# Minibinder designs against an archaeal DUF86 domain-containing protein

The target is a DUF86 domain-containing protein from Archaea.

Target sequence: MNKRIKDKIQDITIYLKQLSKIKSKTFNEYEKDFKTKAACERYFEKIAEATFDLAILVIKEKNLQIPEQDYEAFNILENEKIINIDLANKLRNMKGMRNIIAHQYGDVDDKIMYATISKGLSRDVKTFLKLVNKIN

Starting binder sequence: MSREELKKLAKKLLRFIRNDPELAEELLKTGKRHDWDGSMEVFEEHKKRMKEAGEDEDEKDVNKAIKYILMYMIFNGPNPFDLLNQ

Predicted complex (target, then binder):
């Protein structure tokens, strides 16, 4: 396995573990704890960016053309049958959400952020990591 | 989200820019292909055109449309723009 791919998988795994440790059990707890909110937002950003970076590393390893647009990276992986369309859509949505939040200067509704990190983010990213491990 | 809720979402998003057919067509294209950066550029251009026309209230409506997109992304249903012709 490419060392950069292996290191990126390890980074993402650590970020997912840390996010799981810091995430509040309820939205009411989350809403009241500005330190937890800041940490969760930061780790969401780290996970989304590192997952996109991993997609680019896989594209490079397979000697495929680097995409010009972010959404195309997951199209390439889908076309190569590394990920199915359902996972590709979820990863495009995750990266899109990260980009929208950055465009809004980090000003995101607390309910939206809490739902994002609570509803399948970890599962979808872990599935991607397993698929990348399988082919590298 | 149900298919009916997703259809309503897509209609709401297009309604925010309905008086600009060029931007509405571009939103449809970018949304269908999950090019959310492209979709954001459409909304930013719409905000710019509304500001130039002196319609600040439509700018707030664009910010609401962005929130609807974020809500869709959480639930990961069928693509809302694919449902419009059904």
């Amino acid at each position: 396995m490419n060392k950069r791919i292996k290191d990126k998988i390890q980074d993402i795994t650590i970020y997912l573990k840390q996010l799981s440790k810091i995430k509040s059990k309820t939205f009411n707890e989350y809403e009241k704890d500005f330190k937890t909110k800041a940490a969760c937002e930061r780790y969401f950003e780290k996970i989304a960016e590192a997952t996109f970076d991993l997609a680019i590393l896989v594209i490079k390893e397979k000697n495929l053309q680097i995409p010009e647009q972010d959404y195309e990276a997951f199209n390439i992986l889908e076309n190569e049958k590394i990920i199915n369309i359902d996972l590709a859509n979820k990863l495009r949505n995750m990266k899109g959400m990260r980009n929208i939040i950055a465009h809004q200067y980090g000003d995101v509704d607390d309910k939206i952020m809490y739902a994002t990190i609570s509803k399948g983010l970890s599962r979808d990213v872990k599935t991607f990591l397993k698929l990348v491990n399988k082919i590298n | 989200m149900s298919r009916e809720e997703l259809k309503k979402l897509a209609k709401k998003l297009l309604r925010f820019i309905r008086n600009d057919p060029e931007l509405a067509e571009e939103l449809l294209k970018t949304g269908k292909r999950h090019d959310w950066d492209g979709s954001m550029e459409v909304f930013e251009e719409h905000k710019k055109r509304m500001k130039e026309a002196g319609e600040d209230e439509d700018e707030k409506d664009v910010n609401k449309a962005i929130k609807y997109i974020l809500m869709y992304m959480i639930f990961n249903g069928p693509n809302p723009f694919d449902l419009l012709n059904q």

All structures and binding changes described here are computed predictions, not measurements.

## The center of the interface

With D35S+L70I+M73Q, binding is expected to fall far below that of the parent (the best design so far, here the starting binder). In the parent, binder Asp35 rests on target Tyr71, while binder Leu70 and Met73 both cover target Met97 and Ile100. The variant has no reliable docked position. A polar glutamine may suit that greasy patch poorly, though simultaneous replacements cannot be judged separately.

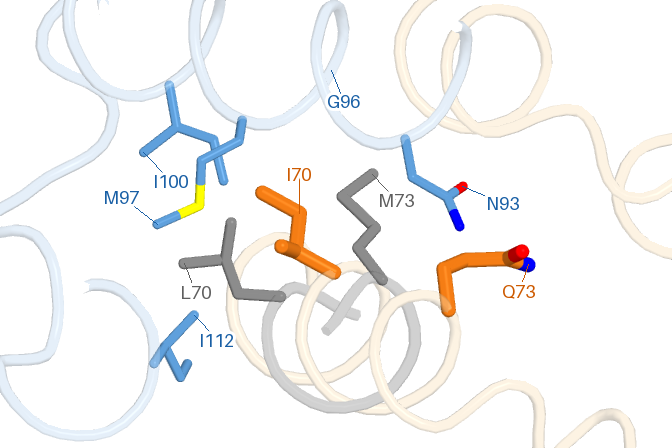
L70I and M73Q near target Met97, Ile100 and Ile112, with old side chains gray, new ones orange and target residues blue. Here and below, any dashes link polar atoms that lie close in one sampled model; the text counts only contacts that most of the models share.

D37E+E44K+L70I is expected to weaken binding. Binder Ile70 keeps the leucine's hydrophobic partners, and Glu37 hydrogen-bonds to target His103 as well as Asn99. Binder Lys44, however, gives up the glutamate's hydrogen bond to His103 and only grazes target Tyr105. That loss may contribute, along with packing lost elsewhere against target Asn89, Gly96 and Ile112.

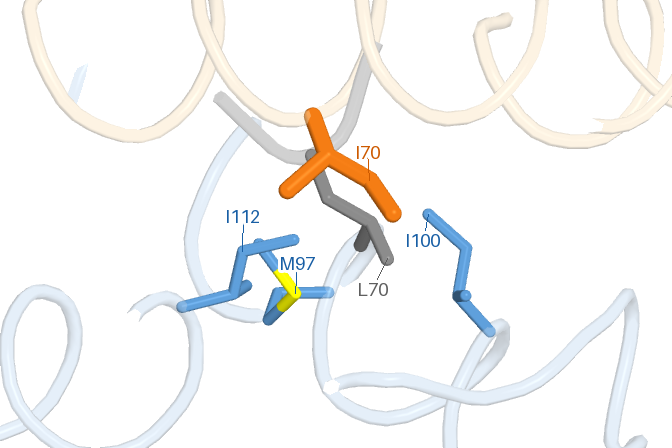
L70I beside target Met97, Ile100 and Ile112.

The M73L+I74W+N76H mutant should bind far less avidly than the parent. There, binder Met73 lies across target Gly96, Ile74 meets target Ile112 and Ala115, and Asn76 hydrogen-bonds to target Asn93. No dependable complex emerges for the mutant. Tryptophan could be too large for the isoleucine's space, and branched leucine may not lie as methionine does.

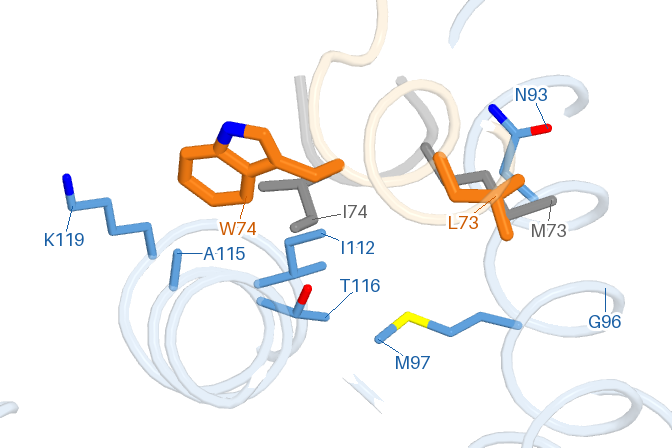
I74W and M73L among target Gly96, Met97, Ile112 and Ala115.

Carrying E44F+I66G+K67R, the binder is predicted to be severely impaired, and its placement becomes uncertain. Phenylalanine cannot reproduce the hydrogen bond from binder Glu44 to target His103, although arginine could in principle keep the salt bridge from binder Lys67 to target Asp109. Binder Ile66 hardly reaches the target, but glycine there may destabilize helix 4.

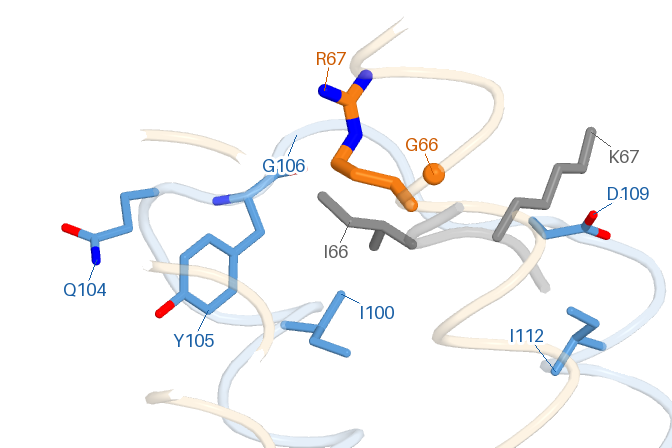
K67R and I66G near target Ile100, Gln104, Asp109 and Ile112.

## The binder's loop and the surrounding contacts

Variant D35L+D37S+M40W behaves in the model as a badly compromised binder, with no well-defined complex. In the parent, binder Asp37 hydrogen-bonds to target Asn99 but sits near the like charge of target Asp70, and binder Met40 leans on target Ile100. Serine removes the repulsion, so any benefit is apparently outweighed, perhaps by crowding from tryptophan or by disturbing binder Asp35 in the loop.

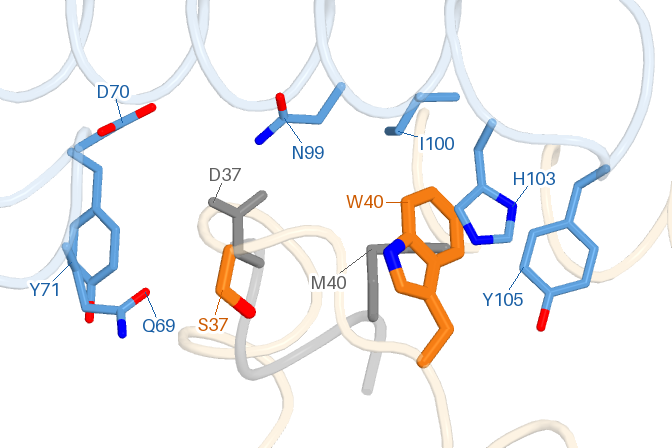
M40W and D37S near target Asp70, Asn99, Ile100 and His103.

R33W+H34W+K67R is predicted to lower affinity sharply. In the parent, binder Arg33 hydrogen-bonds to target Tyr71, and binder His34 to target Asn93 while resting against Asn89 and Arg92. Adjacent tryptophans may be too bulky for this largely polar edge, but the variant docks too uncertainly to show a clash.

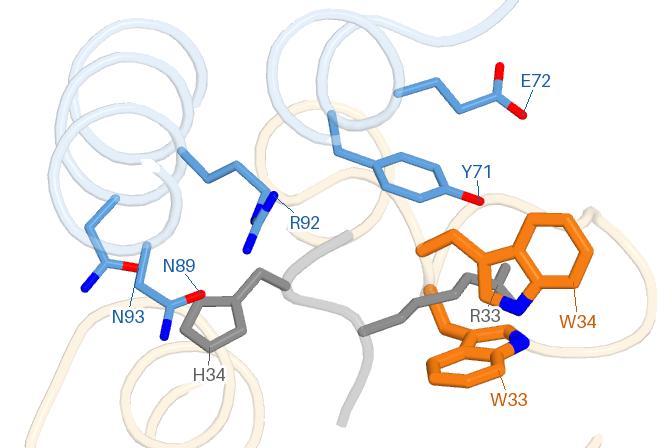
H34W and R33W near target Tyr71, Asn89, Arg92 and Asn93, with the variant laid onto the parent's pose.

Once D35E+K67R+N76S is introduced, binding is expected to drop steeply. These replacements look mild, since charges are kept and position 76 stays polar. Yet changes in reach could upset the binder's contacts with target Tyr71, Asp109 and Asn93, respectively. With no trustworthy pose, the contacts offer no firmer explanation.

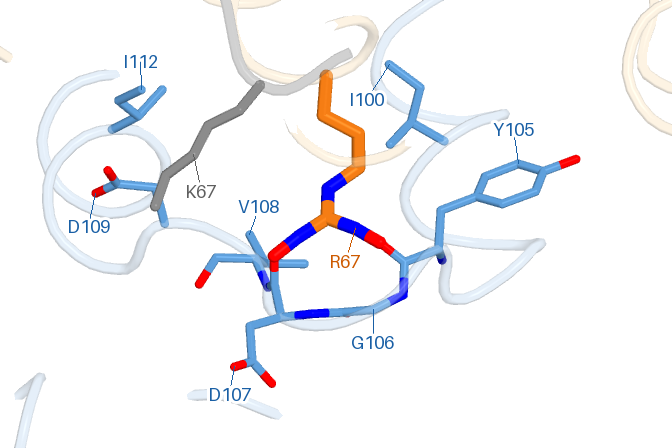
K67R near target Asp107, Asp109 and Ile112.

R33W+D37Y+Y72N is expected to weaken binding greatly, and the variant finds no settled position. Large rings replace binder Arg33 and Asp37, which hydrogen-bond to target Tyr71 and Asn99, and may fit those sites poorly. Binder Tyr72 only brushes target Asn93, so it has little direct contact to lose.

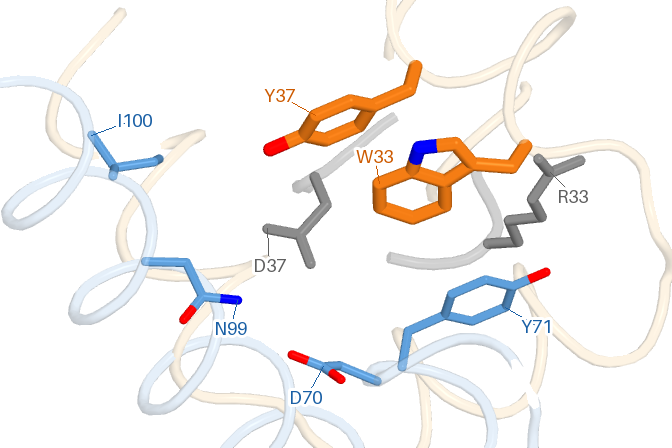
R33W and D37Y near target Asp70, Tyr71 and Asn99, with the variant laid onto the parent's pose.

The D37I+Y72R+N76Y mutant should bind about as well as the parent, which is retained. Binder Ile37 sheds both the repulsion from target Asp70 and the hydrogen bond to Asn99. The pose shifts, so that binder Tyr76 rests on target Ile112, with Arg72 just touching it. Binder Arg3 takes over from Lys67 in pairing with target Asp109, and binder Arg33 loses its bond to target Tyr71. The gains and losses seem to cancel.

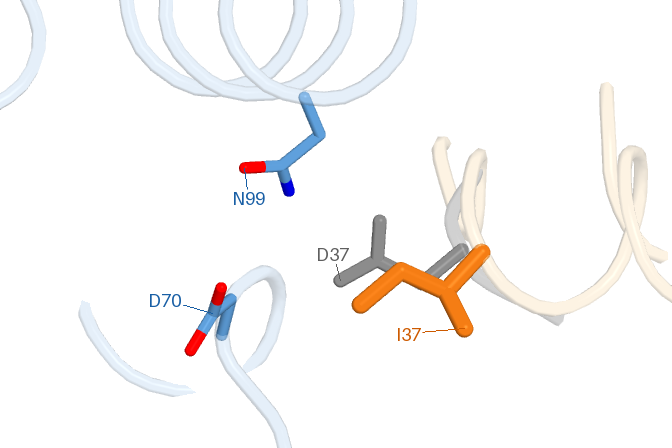
D37I beside target Asp70 and Asn99.

## Helix 4 against target Met97, Ile100 and Ile112

Carrying D35Y+M73H+N76W, the binder is predicted to be far poorer than the parent and cannot be placed with confidence. Histidine is more rigid and polar than binder Met73, which spreads over target Asn93, Gly96, Met97 and Ile100. The other replacements add bulk beside target Tyr71 and Lys90, so several causes are plausible.

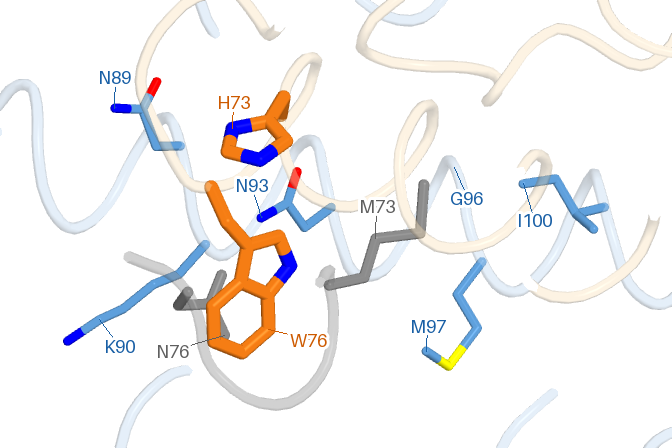
N76W and M73H near target Lys90, Asn93, Gly96 and Met97, with the variant laid onto the parent's pose.

Variant E44K+L70R+I74L is modelled as a much weaker binder, without a convincing docked arrangement. Binder Leu70 sits among target Met97, Ile100 and Ile112, which offer no counter-charge to an arginine. Burying a charge there is probably costly, though the design also removes binder Glu44, the partner of target His103, and reshapes position 74.

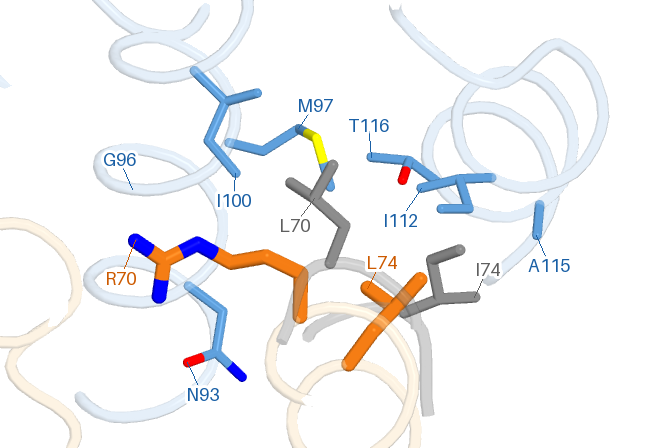
I74L and L70R near target Met97, Ile100, Ile112 and Ala115.

W36Y+L70K+N76E is predicted to be strongly affinity-lowering, and its binding mode is unresolved. Lysine again puts a charge into the hydrophobic site of binder Leu70. The other replacements alter binder Trp36 and Asn76, both of which hydrogen-bond to target Asn93 in the parent, so the polar contacts may suffer too.

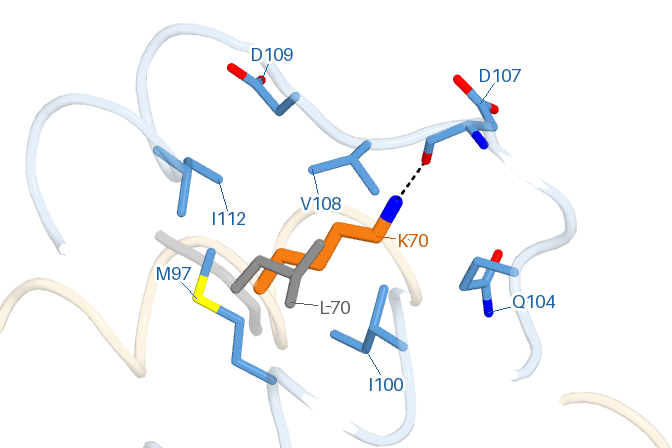
L70K near target Met97, Ile100 and Ile112.

With W36S+I66L+M73I, binding is expected to decrease greatly, and no clear complex forms. Binder Trp36 and Met73 both cover target Gly96, whose lack of a side chain lets them approach its helix closely. Serine and isoleucine probably leave that surface poorly filled. Every design replacing Met73 in this parent has fared badly, though always with other replacements present.

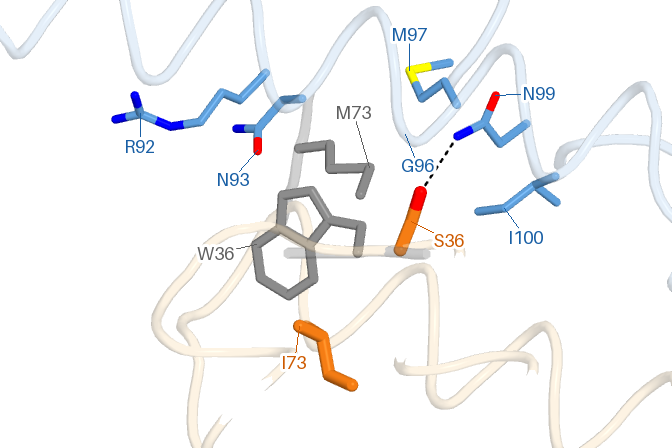
W36S and M73I near target Asn93, Gly96, Met97 and Ile100.

D37E+K67R+L70Q is expected to weaken binding severely, leaving the pose in doubt. Glutamine is neutral, but its amide still needs hydrogen-bond partners that the greasy neighbors of binder Leu70 cannot readily supply. Binder Glu37 has already appeared in a design that docks, so suspicion falls more on Gln70 and on Arg67, which replaces the partner of target Asp109.

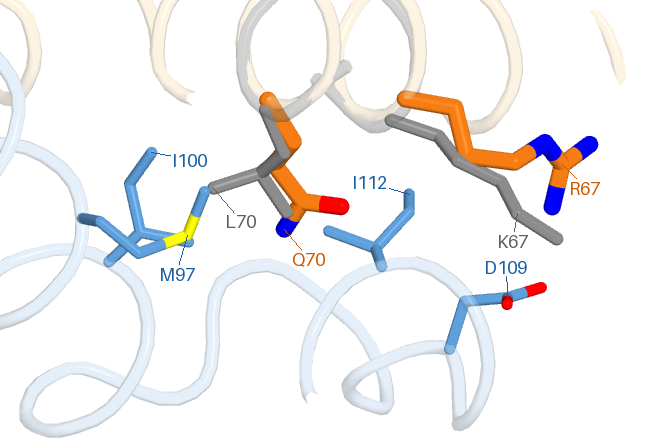
L70Q and K67R near target Met97, Ile100, Asp109 and Ile112.

## The target's Gln104 to Asp109 loop and the interface rim

The N63H+K67Q+F75Y mutant should bind more avidly than the parent, and it becomes the new parent. Binder Phe75 only skims target Lys119, whereas the added hydroxyl lets Tyr75 hydrogen-bond to target Thr116, including its backbone. Binder Gln67 trades the lysine's salt bridge for packing against target Ile100 and Gln104, which binder His63 also brushes.

The pose shifts as well. Binder Arg3 now pairs with target Asp109 and binder Met71 reaches target Met97, while binder Leu70 leaves Met97 and Ile112. The predicted gain may come from this whole rearrangement.

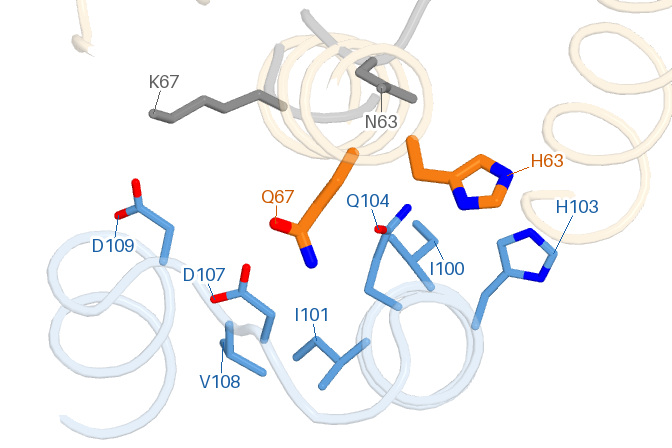
K67Q and N63H near target Ile100, Gln104 and Asp109.

Carrying H34R+H46M+H63N, the binder is predicted to improve again, and this design becomes the parent. Position 63 returns to asparagine and rests on target Tyr105, as binder Leu70 now does. Binder Arg34 keeps the histidine's packing on target Asn89 and Arg92 but loses its hydrogen bonds, and the salt bridge from binder Arg3 also goes. Binder Met46 makes no lasting target contact. Better coverage of the Tyr105 ring may outweigh the losses.

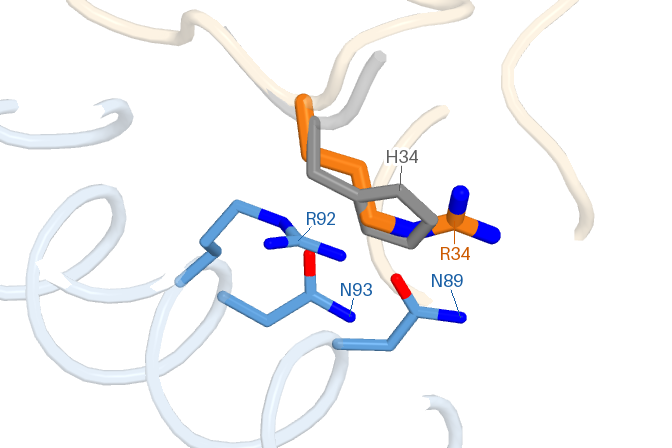
H34R beside target Asn89, Arg92 and Asn93.

Variant L28D+Y68K+Y72A behaves in the model as roughly equivalent to the parent and is not carried forward. None of these binder positions touches the target consistently before or after, which probably explains why such large chemical changes matter so little. Binder Tyr75 gains packing on target Met97 without evident benefit.

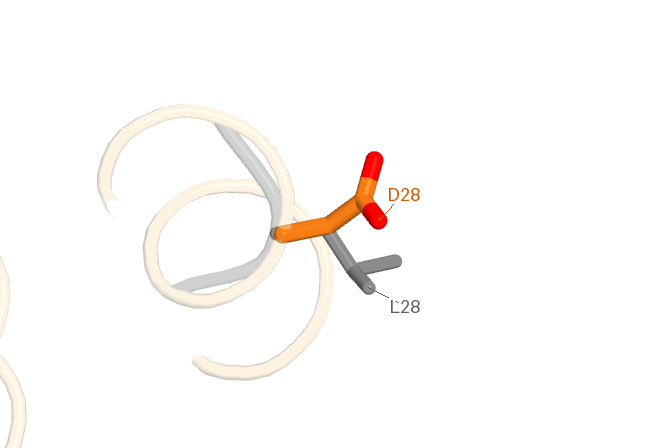
L28D, with no target residue close enough to be drawn.

Y72A+I74V+N76Y is predicted to enhance affinity and becomes the parent. Binder Asn76 no longer has a steady contact, but Tyr76 lays its ring on target Ile112, which Ala72 lightly touches. The smaller binder Val74 still meets target Asn93 and Met97. Elsewhere, binder Glu44 gains a hydrogen bond to target Tyr105 and binder Gln67 settles against target Gly106 and Asp107, although binder Tyr75 loses a hydrogen bond to target Thr116. N76Y made no net difference with its earlier companions, so the credit belongs to the combination.

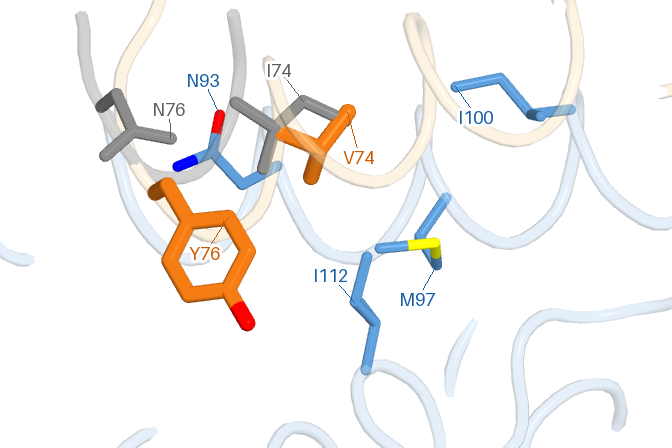
I74V and N76Y near target Asn93, Met97, Ile100 and Ile112.

Once F43Y+N63E+Y68E is added, binding is expected to fall far below the parent's, so these replacements are dropped. Binder Tyr68 by now packs against target Asp109 and Ile112, and glutamate swaps that packing for a negative charge beside Asp109. Binder Glu63 retains only a glancing contact with target Tyr105, and binder Glu44 loses its hydrogen bond to that ring's residue. Position 43 stays out of steady contact. Repulsion and a looser hold on the target loop are the likely causes.

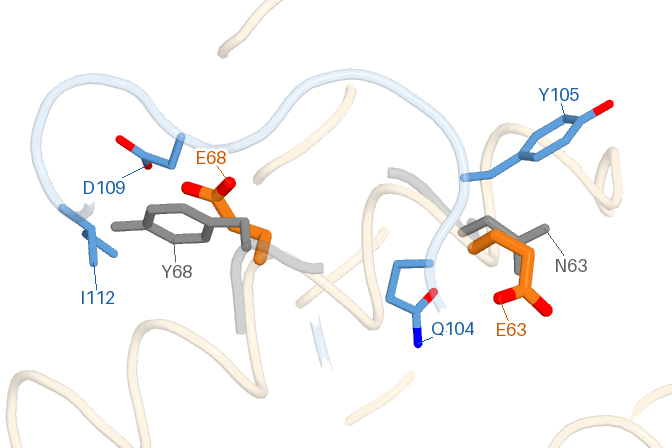
N63E and Y68E near target Gln104, Tyr105, Asp109 and Ile112.

## The interface as a whole

The best design overall carries H34R+H46M+K67Q+Y72A+I74V+F75Y+N76Y. It is predicted to bind far better than the starting binder, and its interface is modelled with confidence.

Final binder sequence: MSREELKKLAKKLLRFIRNDPELAEELLKTGKRRDWDGSMEVFEEMKKRMKEAGEDEDEKDVNKAIQYILMAMVYYGPNPFDLLNQ

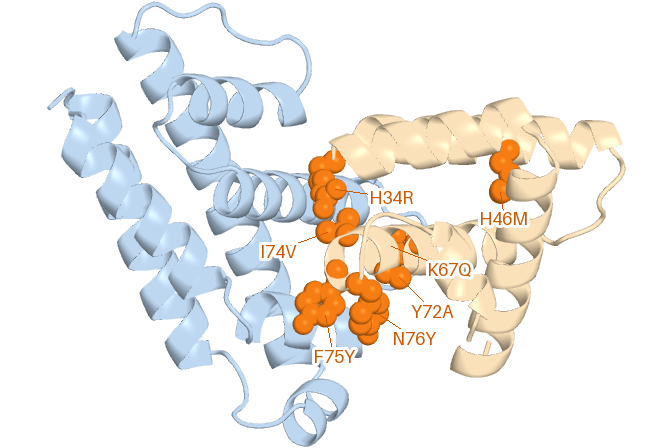
The final complex, with the target pale blue, the binder pale orange and side chains that differ from the start as orange spheres.

The predictions favor hydrophobic coverage of target Met97, Ile100 and Ile112. Binder Met40, Leu70, Met71 and Val74 supply aliphatic side chains, while Tyr68, Tyr75 and Tyr76 gather around Ile112, with Tyr75 extending to target Ala115 and Thr116.

They also favor a close fit around target Tyr105. Binder Met40, Asn63, Ile66 and Leu70 pack against it, Glu44 hydrogen-bonds to it, and neutral Gln67 bonds to the target backbone at Tyr105 and Gly106. Nearby, binder Arg3 again supplies a positive partner for target Asp109.

On the other side, the favored design keeps binder Trp36 on target Asn93 and Gly96, Arg33 and Asp35 on target Tyr71, and Arg34 against target Arg92. Binder Asp37 hydrogen-bonds to target Asn99 despite the nearby charge of Asp70.

The predictions argue against polar or charged residues at binder position 70, acids at 63 and 68, lysine at 44, and tryptophan at 33, 34, 40 or 74. They also counsel caution with Arg67 and with replacing Trp36 or Met73. Each warning comes from combined replacements, and most from the starting pose, so a position deserves a fresh look whenever the binder shifts.